# A Two-Helix Minibinder on a HicB-like Antitoxin Domain

The target is a HicB-like antitoxin domain from Chloroflexota, and the sequence used here may be one domain of a longer protein. HicB antitoxins are best known for neutralizing their partner toxins, the HicA proteins.

Target sequence: MDRMAVATGLKYPAIIDGELGGYGVIIPDIPGVCGAMGDTVDEALTNAEEVLKIFVELIEADGGVVPPPSDPATLELEPGEMIAYVPLRVTAPTA

Starting binder, 82 residues: NNILYRKVMRLLFKKRGLPLALFPLYAVVLRVFFIDEYAKIVDKYKSEKDFLENVSDEDMKKLEEIMDKIEEIVKEIRKANQ

Predicted structure:
Amino acid sequence: MDRMAVATGLKYPAIIDGELGGYGVIIPDIPGVCGAMGDTVDEALTNAEEVLKIFVELIEADGGVVPPPSDPATLELEPGEMIAYVPLRVTAPTA
Amino acid sequence: NNILYRKVMRLLFKKRGLPLALFPLYAVVLRVFFIDEYAKIVDKYKSEKDFLENVSDEDMKKLEEIMDKIEEIVKEIRKANQ
């Protein structure tokens, strides 16, 4: 329940588009071009977890504030797009 | 517009026929070195459809030049990691 459960508020809504062999993941809350691709949805999401961590580190290194996750209900999806969640660091939330 | 920036980046990336595994590295390099220049161009367009239908030859040339520069940096990163 402890730190891992607290980390549940550190997941970002993501838009998945594409099809088998060419899925893309977009994380709209994170400025820039934070996203990934993969041959499967699972692969694309796994790659998105890694890139999200890098973008957060870049923002913090620049002295910026990482935007919090937004409500996915505010996203206007195109046909064929899906919502998923990409966690930010599942294991090391604290100093 | 983060969604539009990403969708245009994916179009440019896919146009080059690159392996999907390289996309995150291209995205990081763009974010670190070229995001302001990229955004100035992409912000002229309202949507991915608008970009596909209306992108000027000049703007496309500038975007391809950015992609060329990213590719050079990616090659150096990959060479350094051999």

The target site combines three surfaces. A strand region offers Ile15, Ile26, Gly35, Ala36 and Met37. A loop running from Pro28 to Val33 exposes backbone as well as side chains. A helix presents Val51, Ile54, Phe55 and Leu58, with acidic Glu50 and Asp62 nearby. The binder meets this site with two helices. In the starting model, helix 1 placed Asn2 at the Pro28 loop and Arg10 against the target's Asp17, while helix 2 ran from Leu20, near Met37, past Arg31, near Phe55.

Nothing here was measured in a laboratory: the structures are models, and each effect was judged by how a structure prediction model scored the interface. Each trial altered the best design so far, called the reference.

## Val33 and the Phe55 patch

Trial 1 made the substitution Y38A on binder helix 2, where Tyr38 had only a slight contact with the target's Val33. It was predicted to be strongly deleterious, and the reference stayed as it was. The model no longer placed residue 38 with confidence, so there were no new contacts to read. Alanine removes the whole aromatic ring, which may matter more than the faint original contact suggests.

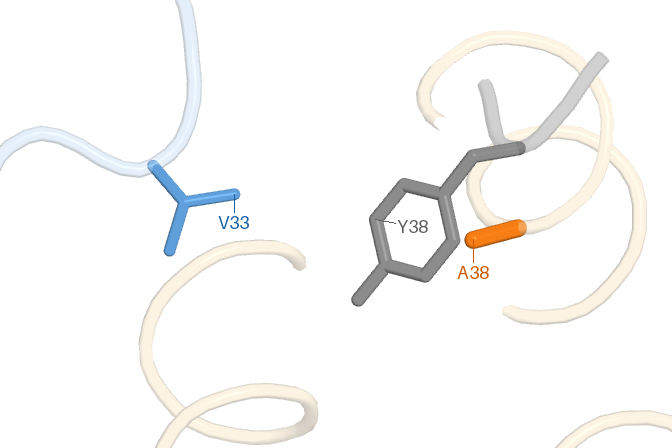
Close-up of Y38A, with the old side chain in gray, the new one in orange and the target's Val33 in blue. The close-ups each come from a single predicted structure, whose polar contacts are dashed; the text counts only contacts that most of the models share.

Trial 2 made R31P, also on helix 2. Arg31 had packed against the target's Phe55 and Leu58 and formed a salt bridge with Asp62. The change was predicted to be very harmful and was dropped. Again the altered residue had no reliable placement. A likely reason is that proline fits poorly in the middle of a helix, and it also carries no charge to offer Asp62.

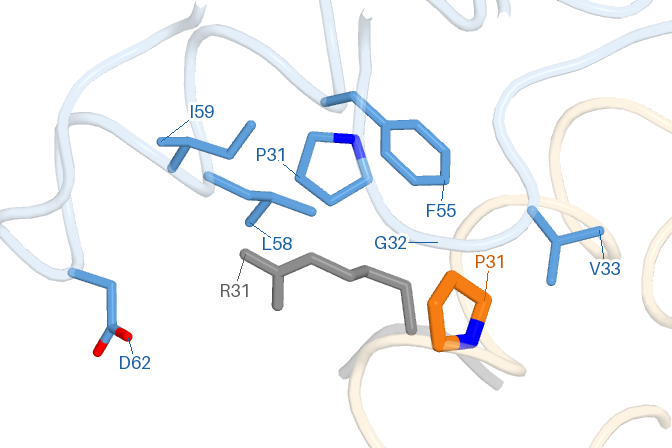
Close-up of R31P near the target's Phe55, Leu58 and Asp62.

Trial 3 paired A27H with I35V on helix 2. Ala27 had packed on the target's Val33, and Ile35 had lightly touched Gly32 and Val33. Together they underperformed the reference in silico by a wide margin and were set aside. Neither residue could be placed confidently. Histidine is larger and more polar than alanine, which may suit Val33 poorly, but the pair cannot be separated.

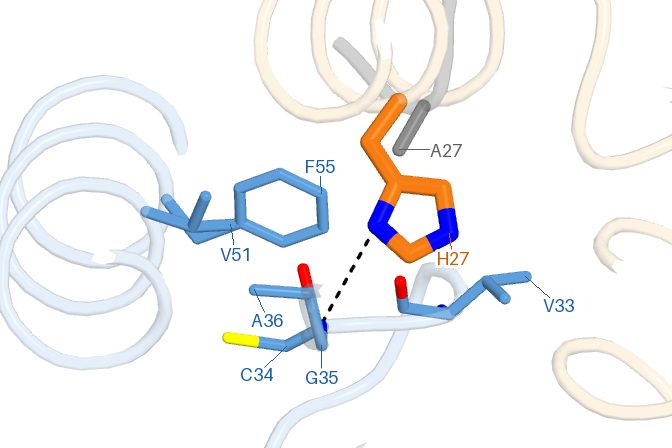
Close-up of A27H among target residues including Val33, Gly35 and Phe55.

Trial 4 joined M9K on helix 1 with V28I on helix 2. Met9 had packed on the target's Val33, and Val28 on Ile54 and Phe55. The double change was predicted to bind far worse, so the reference was kept. Neither new side chain had a dependable position. Lysine's charge beside greasy Val33 is the more obvious suspect, since valine to isoleucine is a mild change, but the trial did not test them apart.

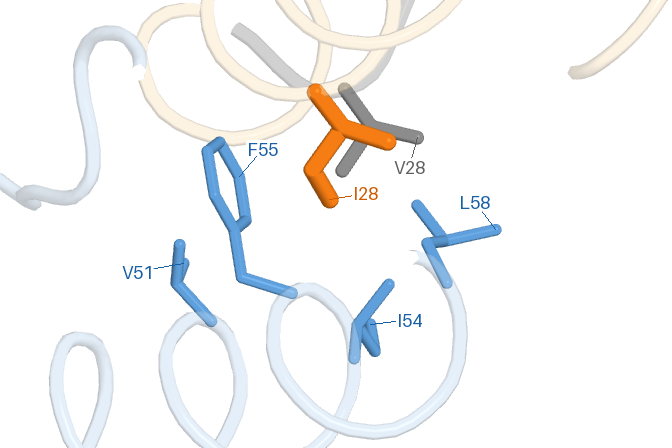
Close-up of V28I near the target's Val51, Ile54, Phe55 and Leu58.

## From Val33 to Glu50 and Met37

Trial 5 combined M9F with P24K. Met9 still packed on the target's Val33, while Pro24, on helix 2, rested against Ala36 and Val51. This pair was predicted to be beneficial, and both substitutions were carried into the new reference. Phe9 kept the Val33 contact. Lys24 turned to the target's helix, with a hydrogen bond to Asn47 and a salt bridge to Glu50. That new charge pairing plausibly helped, though the gain belongs to the pair.

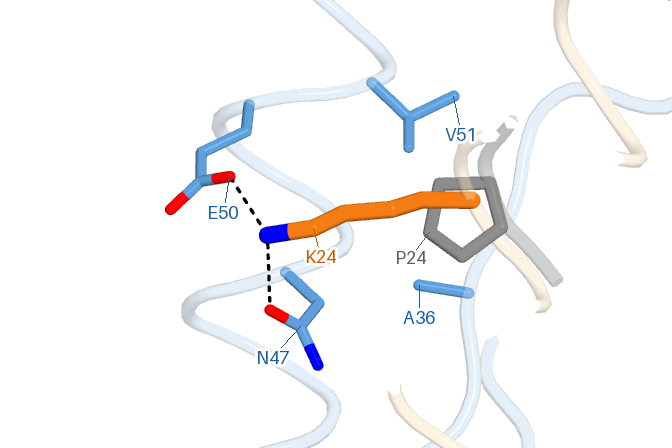
Close-up of P24K near the target's Asn47, Glu50 and Val51.

Trial 6 tried L20P and A21K at the start of helix 2. Leu20 had packed on the target's Met37, Gly38 and Asp39, whereas Ala21 had no steady contact. The pair was predicted to be neutral, and the reference did not change. Pro20 kept Met37 and Gly38 but lost Asp39, Lys21 found no steady partner, and the binder's Phe13 gained packing on Met37. Preserved nonpolar contact at Met37 may explain the flat result.

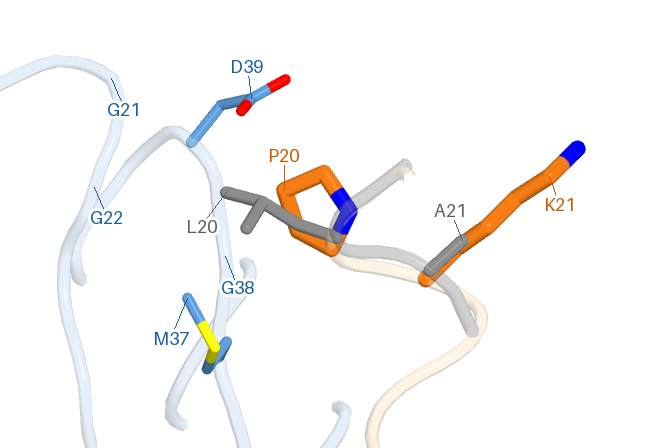
Close-up of L20P and A21K near the target's Met37, Gly38 and Asp39.

## The Pro28 loop and its neighboring strand

Trial 7 paired N2L with A27L. Asn2, at the start of helix 1, hydrogen-bonded to the backbone of the target's Pro28 and Gly32 and packed on Pro28 and Pro31. Ala27 lightly touched Val33 and Phe55. The combination was predicted to be severely harmful and was not kept. Leu2 still packed on the loop but without hydrogen bonds. Leu27 packed on Val33, Cys34 and Gly35, while Phe9 lost its Val33 contact. The missing hydrogen bonds may have contributed, but the two changes were not separated.

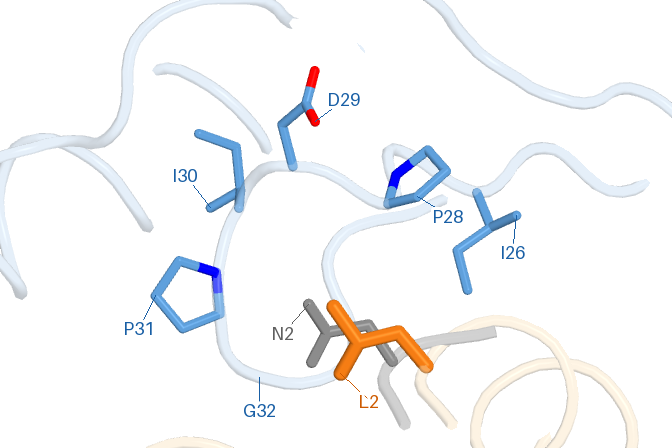
Close-up of N2L near the target's Pro28, Pro31 and Gly32.

Trial 8 changed one residue, R6Y, on helix 1. Arg6 had hydrogen-bonded to the backbone of the target's Val25 and Ala36 and packed on Ile26 and Gly35. The substitution outperformed the reference in silico by a large margin and became part of it. Tyr6 kept both backbone hydrogen bonds and spread its packing over Gly24, Val25, Ile26, Val33 and Gly35. An aromatic ring probably suits this largely nonpolar stretch better than a charged side chain, while the hydroxyl retains some polarity.

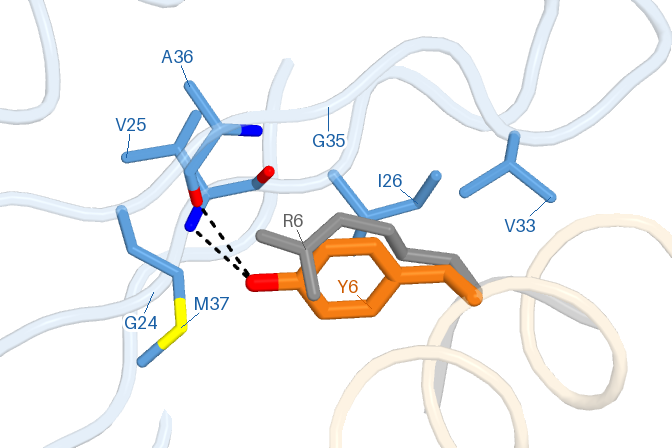
Close-up of R6Y along the target's Gly24, Val25, Ile26, Val33 and Gly35.

Trial 9 brought together I3E on helix 1 and A27S on helix 2. Ile3 had packed on the target's Pro28, and Ala27 had made slight contacts with Val33, Gly35 and Phe55. The pair was predicted to bind worse, and the reference stood. Glu3 had only a faint contact with Ile15 and Pro28, while Ser27 remained a light neighbor of much the same surface. Asn2 also lost its packing on Pro28. A charged side chain is a weak replacement for isoleucine beside proline, which may account for some of the loss.

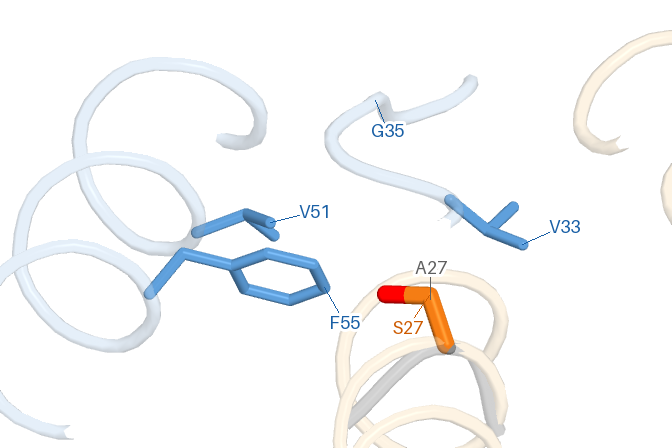
Close-up of A27S near the target's Val33, Gly35, Val51 and Phe55.

## The Pro28 loop and the Met37 edge

Trial 10 set N2L beside A21H. Asn2 held the same backbone hydrogen bonds to Pro28 and Gly32, and Ala21 now sat loosely near the target's Glu43 and Asn47. Together the changes were predicted to be deleterious and were discarded. Leu2 packed only on Pro31, and His21 had just a slight contact with Asn47. Lost polar contact at the loop is a reasonable explanation, though His21 may also have played a part.

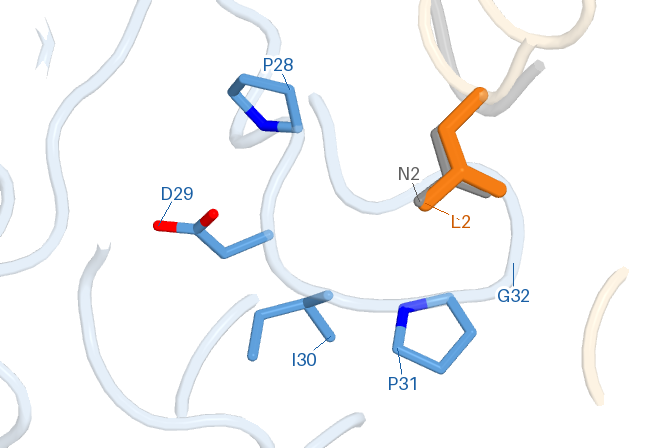
Close-up of N2L near the target's Pro28, Pro31 and Gly32.

Trial 11 tested L20A alone. Leu20 packed on the target's Met37, Gly38 and Asp39. The trim was predicted to be harmless, giving no reason to replace the reference. Ala20 still reached Met37 and Gly38, and Phe13 added packing on Met37. Lys7 lost its salt bridge to Glu78, yet the prediction held steady. Phe13 may have made up for the smaller side chain.

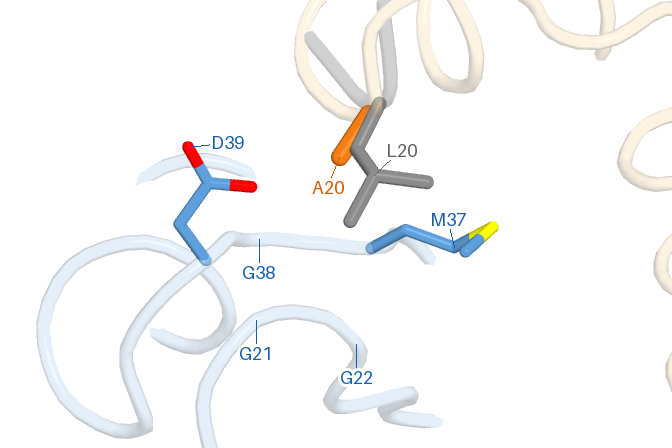
Close-up of L20A near the target's Met37, Gly38 and Asp39.

## Val33 and the Glu50 helix

Trial 12 returned to Tyr38, which still had only a light contact with the target's Val33, and made Y38R. The substitution underperformed in silico and was not adopted. Arg38 touched Gly32 and Val33 lightly, and Ile35 lost its packing on Gly32. As with alanine, the aromatic ring was gone, and that may be the common cause.

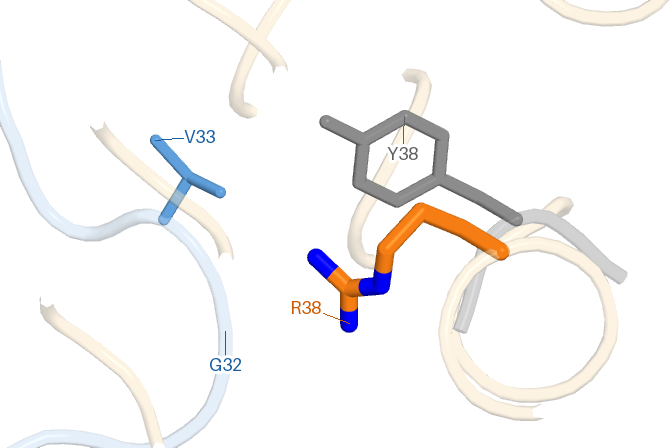
Close-up of Y38R near the target's Gly32 and Val33.

Trial 13 swapped one positive side chain for another with K24R. Lys24 had a hydrogen bond to the target's Asn47 and a salt bridge to Glu50. Arginine was predicted to be worse here, so lysine stayed. Arg24 kept the Glu50 salt bridge and packed on Val51 but lost Asn47. Positive charge alone therefore did not preserve the prediction, and the Asn47 contact may be part of lysine's value.

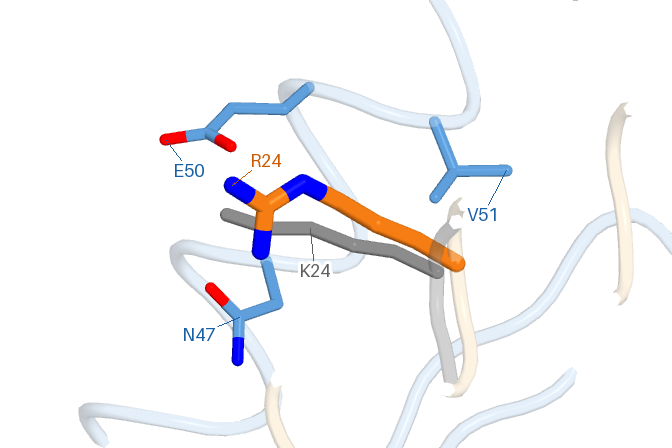
Close-up of K24R near the target's Asn47, Glu50 and Val51.

## The charged rim

Trial 14 altered two basic residues with K7S and R31K. Lys7 formed salt bridges with the target's Glu78 and Glu81, while Arg31 packed on Phe55 and Leu58 and paired with Asp62. The double change was predicted to be neutral and was not carried forward. Ser7 had no steady contact. Lys31 kept Phe55 and hydrogen-bonded to the backbone of Pro31 but lost the Asp62 salt bridge. The contacts do not explain the balance, and opposing effects could have cancelled out.

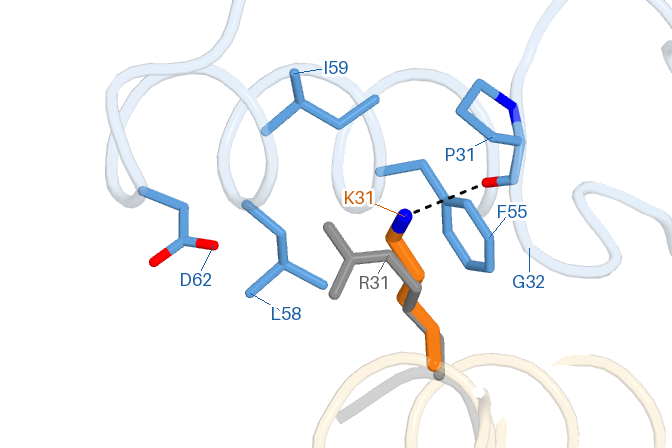
Close-up of R31K near the target's Pro31, Phe55, Leu58 and Asp62.

Trial 15 combined F9L with L20H. Phe9 packed on the target's Val33, and Leu20 on Met37, Gly38 and Asp39. The prediction barely moved, and the reference was retained. Leu9 kept Val33, while His20 packed on Gly21, Met37 and Gly38 and added hydrogen bonds to Asp39 and to the backbone of Gly21. New polar contacts may have offset losses elsewhere, including Tyr6's packing on Val33.

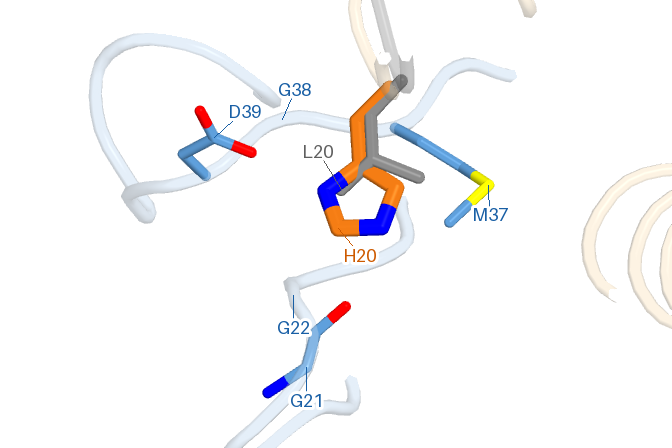
Close-up of L20H near the target's Gly21, Met37, Gly38 and Asp39.

Trial 16 paired R10Q with A27L. Arg10 formed a salt bridge with the target's Asp17 and packed on Met37, while Ala27 lightly touched Val33, Gly35 and Phe55. The pair was predicted to be harmful, leaving the reference in place. Gln10 kept Met37 but lost the salt bridge, as expected for an uncharged side chain. Leu27 packed on Val33 and Gly35, yet Asn2 lost part of its hold on the loop. Which change did more is unresolved.

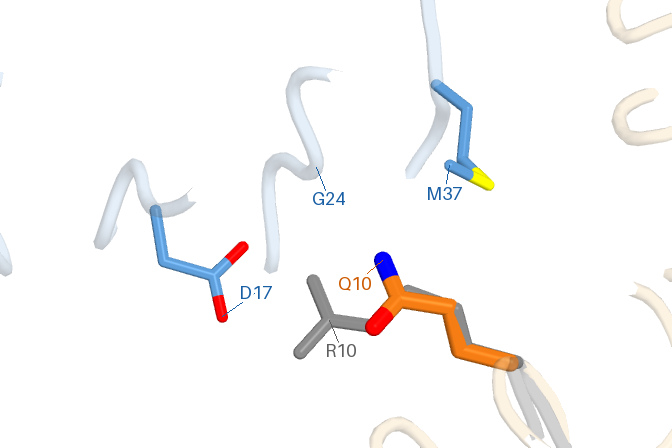
Close-up of R10Q near the target's Asp17, Gly24 and Met37.

## Val33, Met37 and the Pro28 loop

Trial 17 made Y38F, removing only the hydroxyl from the residue beside the target's Val33. It was predicted to be neutral and was not adopted. Phe38 had no steady target contact, so direct contact does not explain the result. Keeping an aromatic ring may be what matters here.

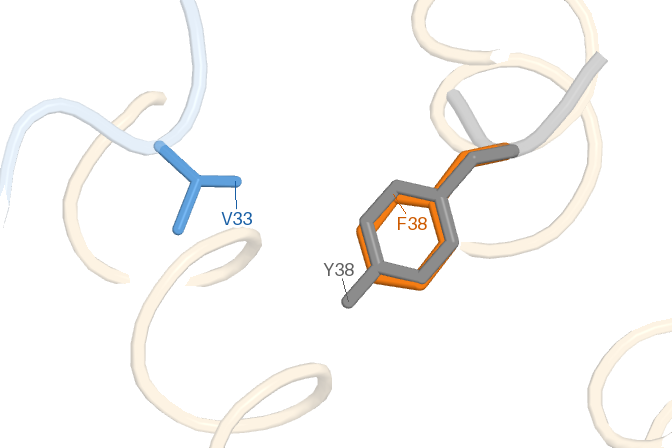
Close-up of Y38F near the target's Val33.

Trial 18 made K14R on helix 1, where Lys14 packed on the target's Met37. The exchange was predicted to be harmless, with no gain to carry forward. Arg14 kept the Met37 contact, and the similar charge and length of the two side chains fit that outcome.

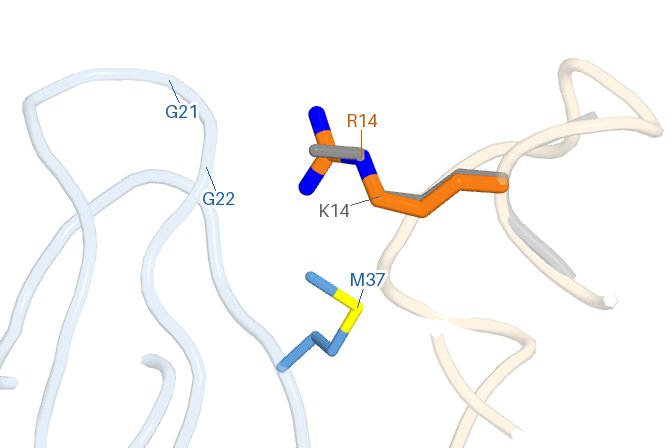
Close-up of K14R near the target's Gly21, Gly22 and Met37.

Trial 19 tested N2L by itself. Asn2 still hydrogen-bonded to the backbone of the target's Pro28 and Gly32 and packed on Pro28 and Pro31. On its own the substitution was predicted to bind worse, and asparagine stayed. Leu2 packed only on Pro31, and Lys7 lost its salt bridge to Glu78. The lost loop hydrogen bonds are the likelier reason, since L20A lost the same salt bridge without a predicted penalty.

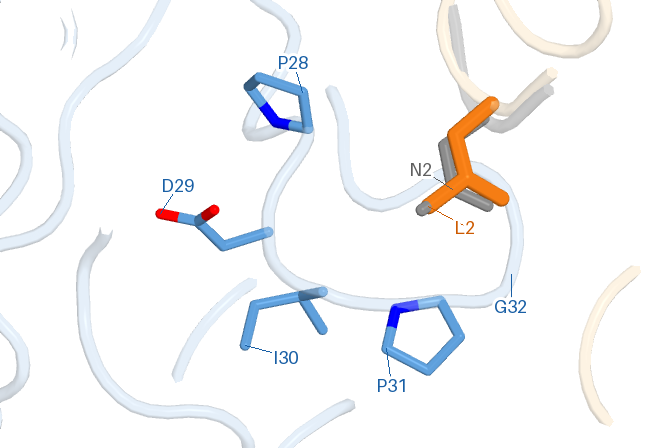
Close-up of N2L near the target's Pro28, Pro31 and Gly32.

## The finished interface

The best design overall was the reference set in trial 8, carrying M9F, P24K and R6Y. It was predicted to be far better than the starting binder.

Final design: NNILYYKVFRLLFKKRGLPLALFKLYAVVLRVFFIDEYAKIVDKYKSEKDFLENVSDEDMKKLEEIMDKIEEIVKEIRKANQ

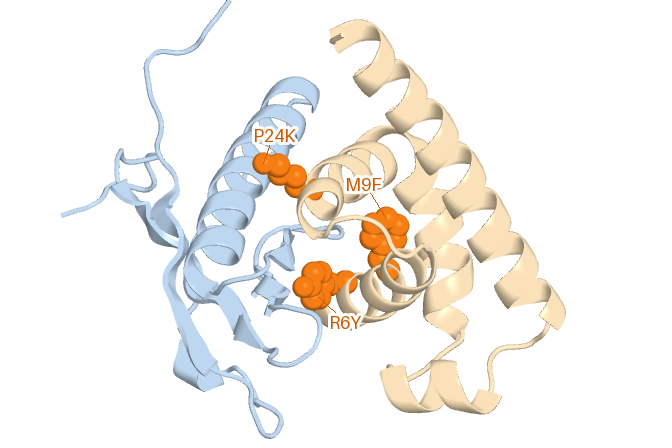
The whole final complex, with the target in pale blue, the binder in pale orange and the side chains that differ from the start as orange spheres.

## What this target wants from a binder

At the Pro28 loop, the predictions favor a small polar side chain at binder position 2. Asparagine hydrogen-bonds to the loop backbone, and leucine alone was predicted to be worse. At position 6, facing the Val25 and Ile26 strand, they favor tyrosine, which pairs broad packing with backbone hydrogen bonds. This was the clearest single gain.

Facing the target's Asn47 and Glu50, position 24 favors lysine over arginine; its advantage over proline was seen only alongside M9F. Position 38 favors an aromatic residue, since phenylalanine was neutral while alanine and arginine were worse. Near Val33, position 9 appears to suit a nonpolar side chain, although every change there came with another.

Some positions look forgiving. Position 20 accepted alanine alone, and proline or histidine in pairs, while position 14 accepted either basic residue. Arg31 is better not replaced by proline, though lysine was tolerated alongside K7S. Caution is also sensible at positions 3, 10 and 27: every change there came in a pair predicted to be worse, so the blame remains shared.